# Editing a minibinder against an Enterobacter recombinase domain-containing protein

The target was a recombinase domain-containing protein from Enterobacter sp. CC120223-11.

Target sequence: MRSHNESLMKSVRAKAAWDRKIIEAVQNGTMISSKMPMWLKNFDNRYQVIQEKADLIIRCLEWYRDGLTTGEIVKRIGDPNWQMVTVSRLVRDRRLLGDHKCYHDEIIYNVYPRVIDDDLFLTANCMIDRVMLEKKKPAEDLLLESDVVQKVFQLYESGFSSDAIVKRLPKG

Starting binder sequence: MPEEEERRYLRKARRYRRRARLLRDVLRELREYYRESGFRGPPRERRAFNGLYRSISRLYKQIFYLYFYYLRRIRRLRRRRRR

Here is the predicted structure of the unmutated complex.
Amino acid sequence: MRSHNESLMKSVRAKAAWDRKIIEAVQNGTMISSKMPMWLKNFDNRYQVIQEKADLIIRCLEWYRDGLTTGEIVKRIGDPNWQMVTVSRLVRDRRLLGDHKCYHDEIIYNVYPRVIDDDLFLTANCMIDRVMLEKKKPAEDLLLESDVVQKVFQLYESGFSSDAIVKRLPKG
Amino acid sequence: MPEEEERRYLRKARRYRRRARLLRDVLRELREYYRESGFRGPPRERRAFNGLYRSISRLYKQIFYLYFYYLRRIRRLRRRRRR
């Protein structure tokens, strides 16, 4: 009885503490985790970009977008700490965009310093399936003309907020 | 006619490039809207925004896939002409 109530209260307090930590990170730029990705360091309880590593990651994703394999990229870098799995993880790592993935797959934006723009990340990420790109003609019809795409652009051009856009999109 | 086919592929590639760039700008603006509303919005609205952002991101990748496909076709046509 008492052990169950104490466990529940600890869970409530832990969630509240985590929420406060995320709010602080979003508002004031404080760190949400002591675990450091390779391009960040802790400086005065804030993330600071290690620019030479960020620049190498940018080149890495540019090469990947341009069609180089992870093996070719590792060979070009020539650093034994860079393995093929390192490159594979980086092209999937949303922290490069400043994103933190939370419980229930919610994404918190603008938590990490942004290193790479959307264009490079998304186009490099698209190349994960490069074998499919070479062997399969994509379905060409109506991707750009789907009701959802047209609706998003119409609402955006009309000035609707993100909440208003979501309310007006078809749910399925 | 290889030259006509290349011109057709170039037109398709340019169309997809322009549309991809527009969606990229929409994604950038959506991030700014999310930043302004902050973490504190109701959970339902946050999840709905995440869903919308993912849907637009997926569409952007599909359009880039088509753009890249036609670029590769153009390269193949140009290589055949040089031989």

All structures and binding effects here were predicted by computation, and none was measured in an experiment.

## Step 1: tyrosine 34 to leucine, alanine 48 to leucine, leucine 66 to proline

Three binder edits came together: tyrosine 34 to leucine in the first helix, and alanine 48 to leucine and leucine 66 to proline in the second. Tyr34 had rested on the target's Tyr109, Ala48 had no lasting partner, and Leu66 had lain against the target's Pro138, Glu140 and Leu143.

The combined predicted effect was neutral, and the starting design remained the incumbent. Leu34 still reached Tyr109, Leu48 found no partner, and Pro66 kept only Pro138. The binder's Phe49 and Tyr53 left Tyr109 while its Arg35 moved in, so gains may have offset losses.

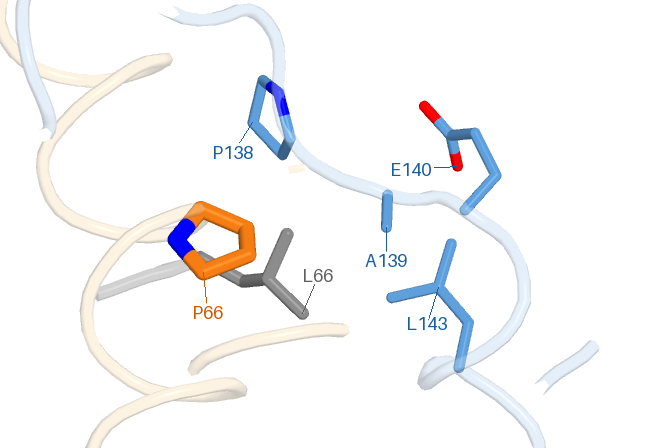
Leucine 66 to proline beside Pro138, Glu140 and Leu143, with the old side chain gray, the new one orange and target residues blue. The close-ups each come from a single predicted structure, whose polar contacts are dashed; a bond that most other predictions lack is treated as absent in the text.

## Step 2: lysine 61 to arginine

In the binder's second helix, Lys61 had hydrogen-bonded to the target's Asn125 and leaned on Cys126. The edit was lysine 61 to arginine.

Predicted binding was essentially unchanged, so the incumbent stood. Arginine made the same contacts, probably because both side chains are long, positive hydrogen-bond donors.

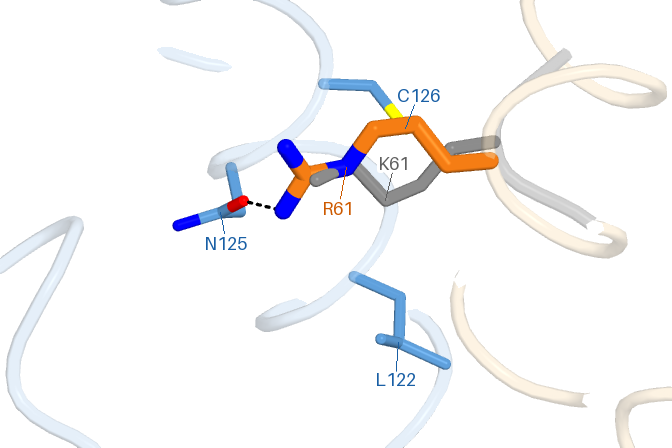
Lysine 61 to arginine near the target's Leu122, Asn125 and Cys126.

## Step 3: leucine 27 to alanine, tyrosine 60 to phenylalanine, phenylalanine 64 to asparagine

This step combined leucine 27 to alanine, tyrosine 60 to phenylalanine and phenylalanine 64 to asparagine, all facing one target helix. Leu27 had grazed the target's Asp118 and Leu122. Tyr60 had hydrogen-bonded to Asp119 and covered Leu122 and Thr123, while Phe64 had sat on Thr123 and Cys126.

The result was a poorer predicted binder and was discarded. It could not be placed reliably on the target, so no new contacts could be read. Losing hydrophobic bulk at binder positions 27 and 64 may have loosened the fit, but no single edit could be blamed.

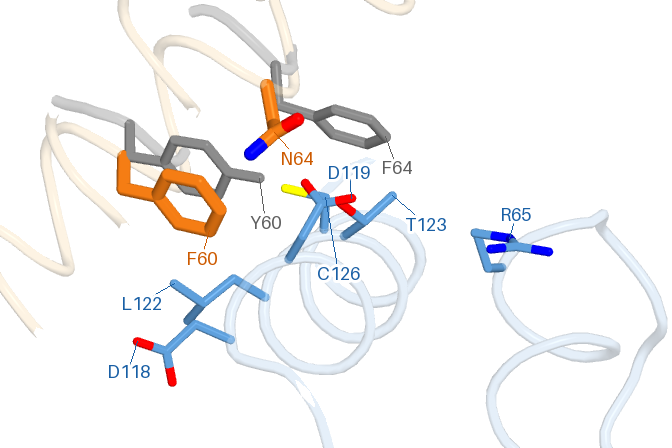
Tyrosine 60 to phenylalanine and phenylalanine 64 to asparagine near the target's Asp119, Leu122, Thr123 and Cys126.

## Step 4: arginine 31 to phenylalanine

The edit was arginine 31 to phenylalanine, in the first helix. Arg31 had formed salt bridges with the target's Asp99 and Asp118, despite lying close to the like-charged Arg94 and Arg114.

The predicted effect was negative, and the incumbent was kept. The modelled binding position became uncertain. A neutral ring cannot pair with carboxylates, so the lost salt bridges probably outweighed any relief from the nearby arginines.

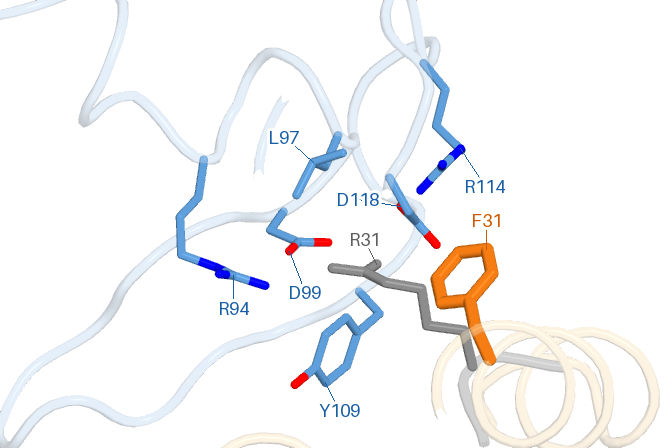
Arginine 31 to phenylalanine among the target's Arg94, Asp99, Arg114 and Asp118.

## Step 5: leucine 59 to phenylalanine

Leu59, in the second helix, had nestled against the target's Leu143 and Val149. This step changed leucine 59 to phenylalanine.

The design was a far better predicted binder and became the incumbent. Phe59 kept both partners and also reached the target's Leu144, Glu145 and Phe153. Nearby, binder Arg19 paired with target Glu145, and binder Val26 met target Val152. The broader ring likely filled a mostly hydrophobic surface that leucine had only partly covered.

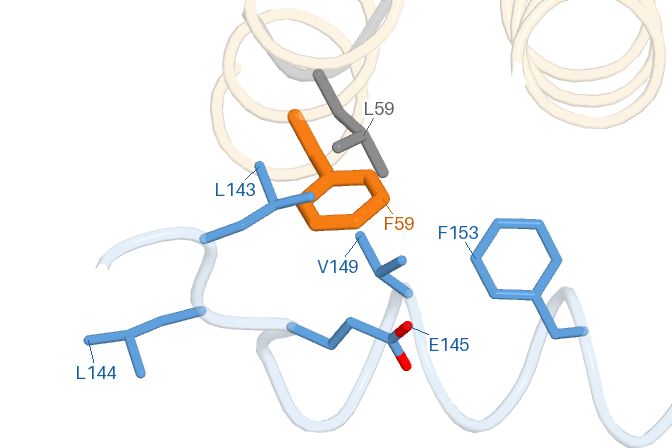
Leucine 59 to phenylalanine with the target's Leu143, Leu144, Glu145, Val149 and Phe153.

## Step 6: arginine 24 to alanine

Next came arginine 24 to alanine, in the first helix. Arg24 had lain against the target's Asp119 and formed a salt bridge with it.

The predicted effect was positive, and Ala24 was carried forward. Its methyl group sat against the target's Asp118 and Asp119, while the binder's Arg17 took up the salt bridge to Asp119. Binder Asn50 also gained a hydrogen bond to target Tyr109. A small side chain may have let the helices fit more snugly without sacrificing the charge pairing.

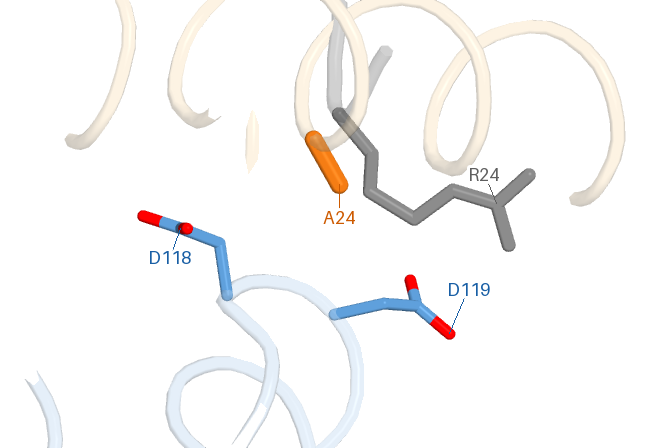
Arginine 24 to alanine beside the target's Asp118 and Asp119.

## Step 7: arginine 28 to glutamine

In the incumbent's first helix, Arg28 pressed against the target's Arg114, putting positive charges side by side. The edit was arginine 28 to glutamine.

There was no clear predicted effect, and arginine stayed. Gln28 replaced the repulsion with a hydrogen bond to Arg114, but the bond from binder Asn50 to target Tyr109 disappeared. The changes may have cancelled, or the repulsion may have cost little.

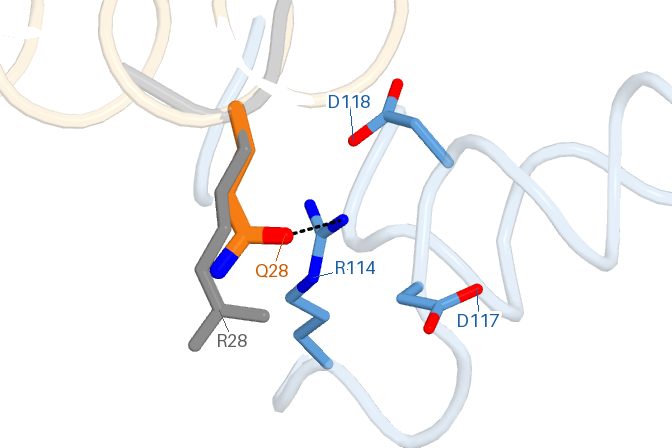
Arginine 28 to glutamine near the target's Arg114, Asp117 and Asp118.

## Step 8: proline 43 to arginine

This step tried proline 43 to arginine near the start of the second helix, where the proline had made no consistent contact with the target.

The variant was neither a better nor a poorer predicted binder and was set aside. Arg43 formed a salt bridge with the target's Glu106. That glutamate had been paired with the binder's Arg46 in the starting design, so another partner perhaps added little.

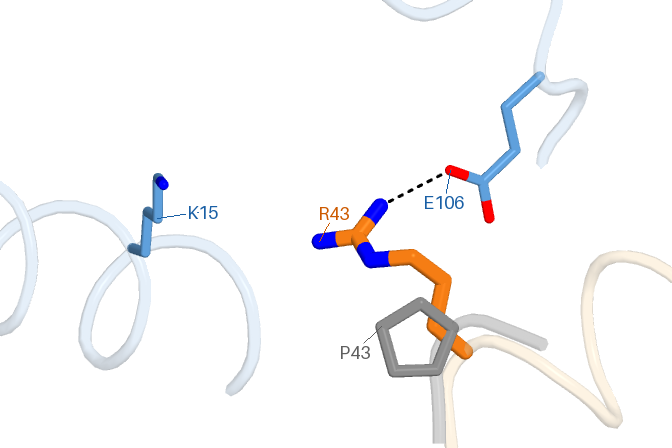
Proline 43 to arginine near the target's Lys15 and Glu106.

## Step 9: alanine 48 to glutamate

The edit was alanine 48 to glutamate. Ala48, in the second helix, had only brushed Lys171 and Gly172 at the end of the target chain.

The predicted effect was negligible, leaving the incumbent in place. Glu48 brushed the same residues without forming a salt bridge to the lysine. The position seemed too peripheral for its charge to matter.

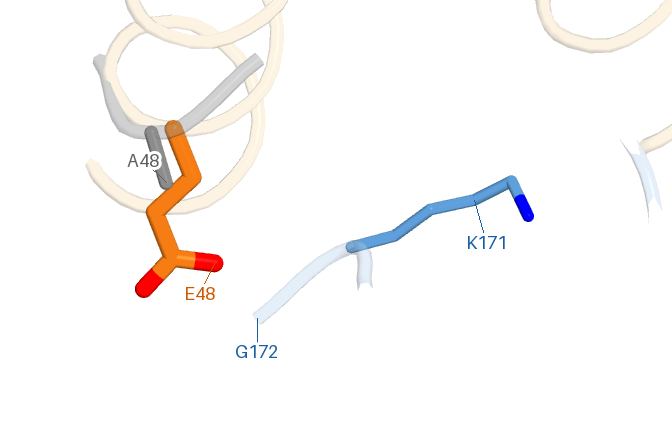
Alanine 48 to glutamate beside the target's Lys171 and Gly172.

## Step 10: glycine 38 to isoleucine, tyrosine 65 to glycine

Glycine 38 to isoleucine was paired with tyrosine 65 to glycine. Gly38, at the end of the first helix, had no regular target partner. Tyr65, in the second, had rested on the target's Cys126, Leu133 and Pro138.

Together the edits gave a better predicted binder, which took over as the incumbent. Ile38 stayed clear of the target, and Gly65 only skimmed Leu133 and Pro138. Binder Phe68 gained contact with target Glu134, and binder Arg28 was no longer close to target Arg114. These small shifts did not clearly explain the gain, and neither edit was tested alone.

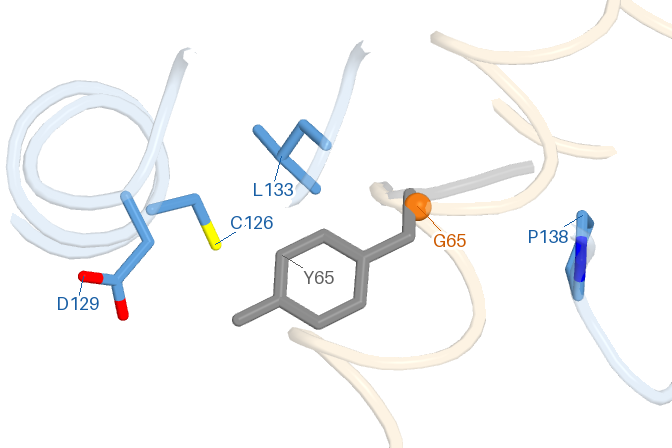
Tyrosine 65 to glycine near the target's Cys126, Leu133 and Pro138.

## Step 11: proline 43 to arginine, tyrosine 53 to glutamate, tyrosine 60 to phenylalanine

The second helix received proline 43 to arginine, tyrosine 53 to glutamate and tyrosine 60 to phenylalanine. Pro43 had lacked a stable partner. Tyr53 had leaned on the target's Tyr109 and hydrogen-bonded to Asp118. Tyr60 had hydrogen-bonded to Asp119 and Thr123 while covering Leu122 and Cys126.

The predicted effect was positive, and all three edits entered the incumbent. Arg43 only lightly touched the target's His104 and Glu106. Glu53 formed a salt bridge with Arg94 and a hydrogen bond with Tyr109, and Phe60 lay on Asp119, Leu122 and Thr123.

Placing an acid beside target Arg94, which was also close to binder Arg31, was a plausible source of the gain, though it was not isolated. The tolerance of Phe60 here suggested that the loss in step 3 had involved the other edits.

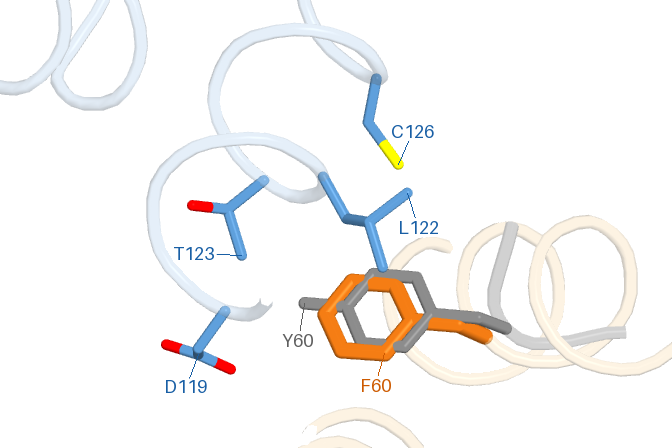
Tyrosine 60 to phenylalanine with the target's Asp119, Leu122, Thr123 and Cys126.

## Step 12: alanine 24 to serine, phenylalanine 60 to histidine, lysine 61 to aspartate

The edits were alanine 24 to serine, phenylalanine 60 to histidine and lysine 61 to aspartate. Ala24 had touched the target's Asp118 and Asp119, and Phe60 had covered Asp119, Leu122 and Thr123. Lys61 had hydrogen-bonded to Asn125 and rested on Cys126.

This combination was a poorer predicted binder and was dropped. Ser24 added a hydrogen bond to Asp119, but His60 retained only Leu122, and Asp61 lost Asn125 and merely grazed Leu122 and Cys126. A smaller, more polar ring and a short acid probably covered this target helix less well, although their separate effects were unknown.

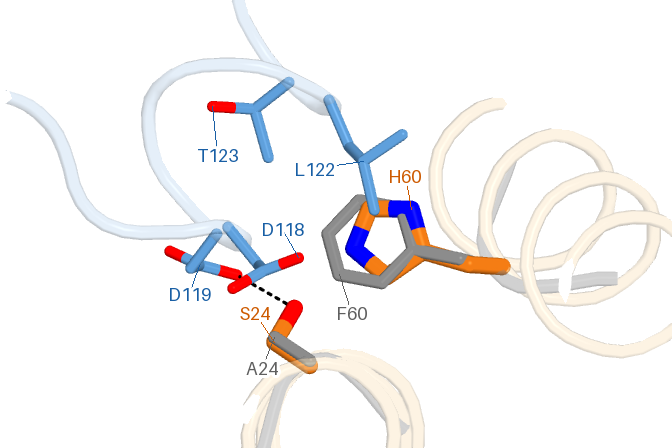
Phenylalanine 60 to histidine and alanine 24 to serine near the target's Asp118, Asp119, Leu122 and Thr123.

## Step 13: glycine 51 to arginine, glutamine 62 to lysine

Glycine 51 to arginine and glutamine 62 to lysine both fell in the second helix. Gly51 had no persistent contact, and Gln62 had just reached the target's Pro138 and Leu143.

Their joint predicted effect was about nil, so neither was kept. Arg51 found no steady partner, while Lys62 lay on the target's Leu142 and formed a salt bridge with Glu145. The new pair may have gained little over leaving both charges in water.

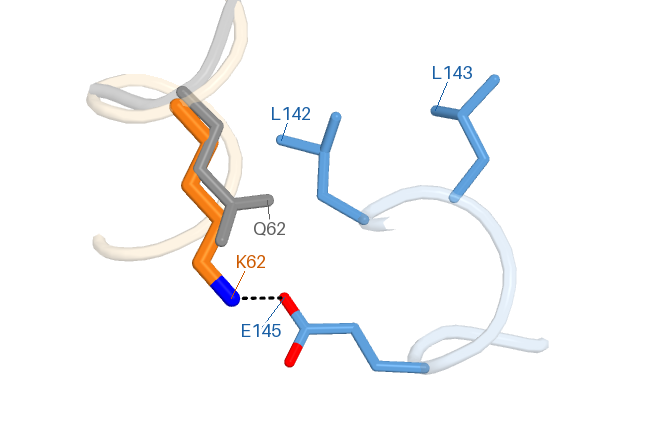
Glutamine 62 to lysine near the target's Leu142, Leu143 and Glu145.

## Step 14: glutamate 29 to alanine

Glu29, in the first helix, had lain against the target's Ser162, Asp163 and Val166, with its negative charge close to the aspartate. The edit was glutamate 29 to alanine.

Predicted binding stayed level, and the incumbent held. Ala29 touched the same residues without the repulsion, and binder Asp25 gained a hydrogen bond to target Ser162. The charge conflict had apparently been mild.

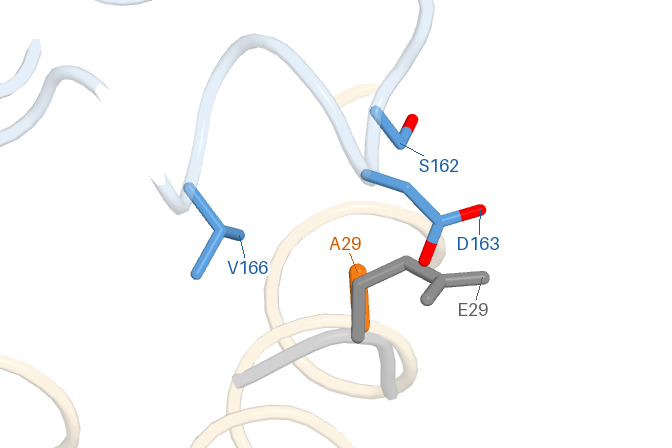
Glutamate 29 to alanine beside the target's Ser162, Asp163 and Val166.

## Step 15: arginine 31 to lysine

This step changed arginine 31 to lysine. Arg31 had paired with the target's Asp99 and Asp118, rested on Tyr109 and made a backbone hydrogen bond to Asn110.

The predicted effect was neutral, and arginine was retained. Lys31 preserved all of these contacts. Set beside the phenylalanine of step 4, this suggested that the site needed a long, positive side chain, with either kind sufficient.

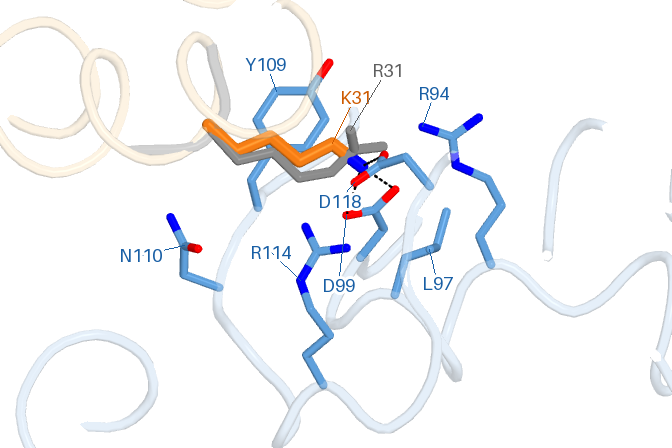
Arginine 31 to lysine among the target's Asp99, Tyr109, Asn110 and Asp118.

## The final design

The best design was the incumbent from step 11, a far better predicted binder than the start, with a confidently modelled interface. It carried Ala24, Ile38, Arg43, Glu53, Phe59, Phe60 and Gly65.

Final binder sequence: MPEEEERRYLRKARRYRRRARLLADVLRELREYYRESIFRGPRRERRAFNGLERSISRFFKQIFGLYFYYLRRIRRLRRRRRR

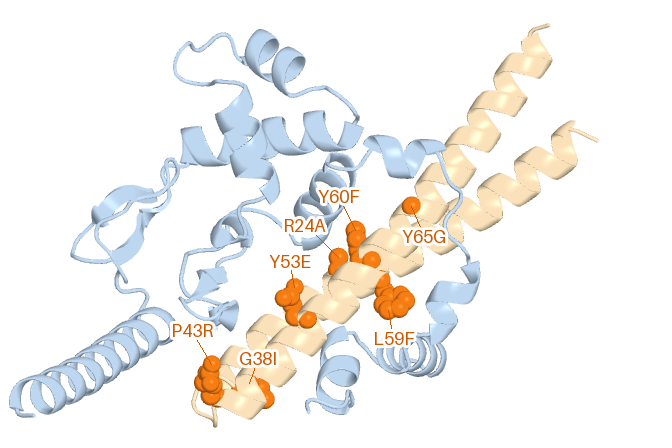
The whole final complex, with the target pale blue, the binder pale orange and side chains that differ from the start as orange spheres.

## What the predictions favored against this target

The predictions favored broad hydrophobic cover of the target's Leu143, Val149 and Phe153. Phenylalanine at binder position 59 gave the largest predicted gain, and binder Leu22, Leu23 and Ile63 shared that region in the final model.

Along the target helix from Asp118 to Cys126, the favored binder had a small residue at position 24, aromatic rings at 60 and 64, and lysine or arginine at 61. Combinations that shrank those rings and made them polar gave poorer predicted binders.

In the charged cluster, the predictions favored arginine or lysine at binder position 31 for the target's Asp99 and Asp118, and argued against a neutral aromatic there. Glutamate at 53 complemented the target's Arg94, though its support came only from a combined step.

Adding salt bridges from binder positions 43 and 62, or removing like charges at 28 and 29, brought no clear predicted benefit. The predictions favored filling the hydrophobic surface and preserving the central charge pairs over collecting more polar contacts.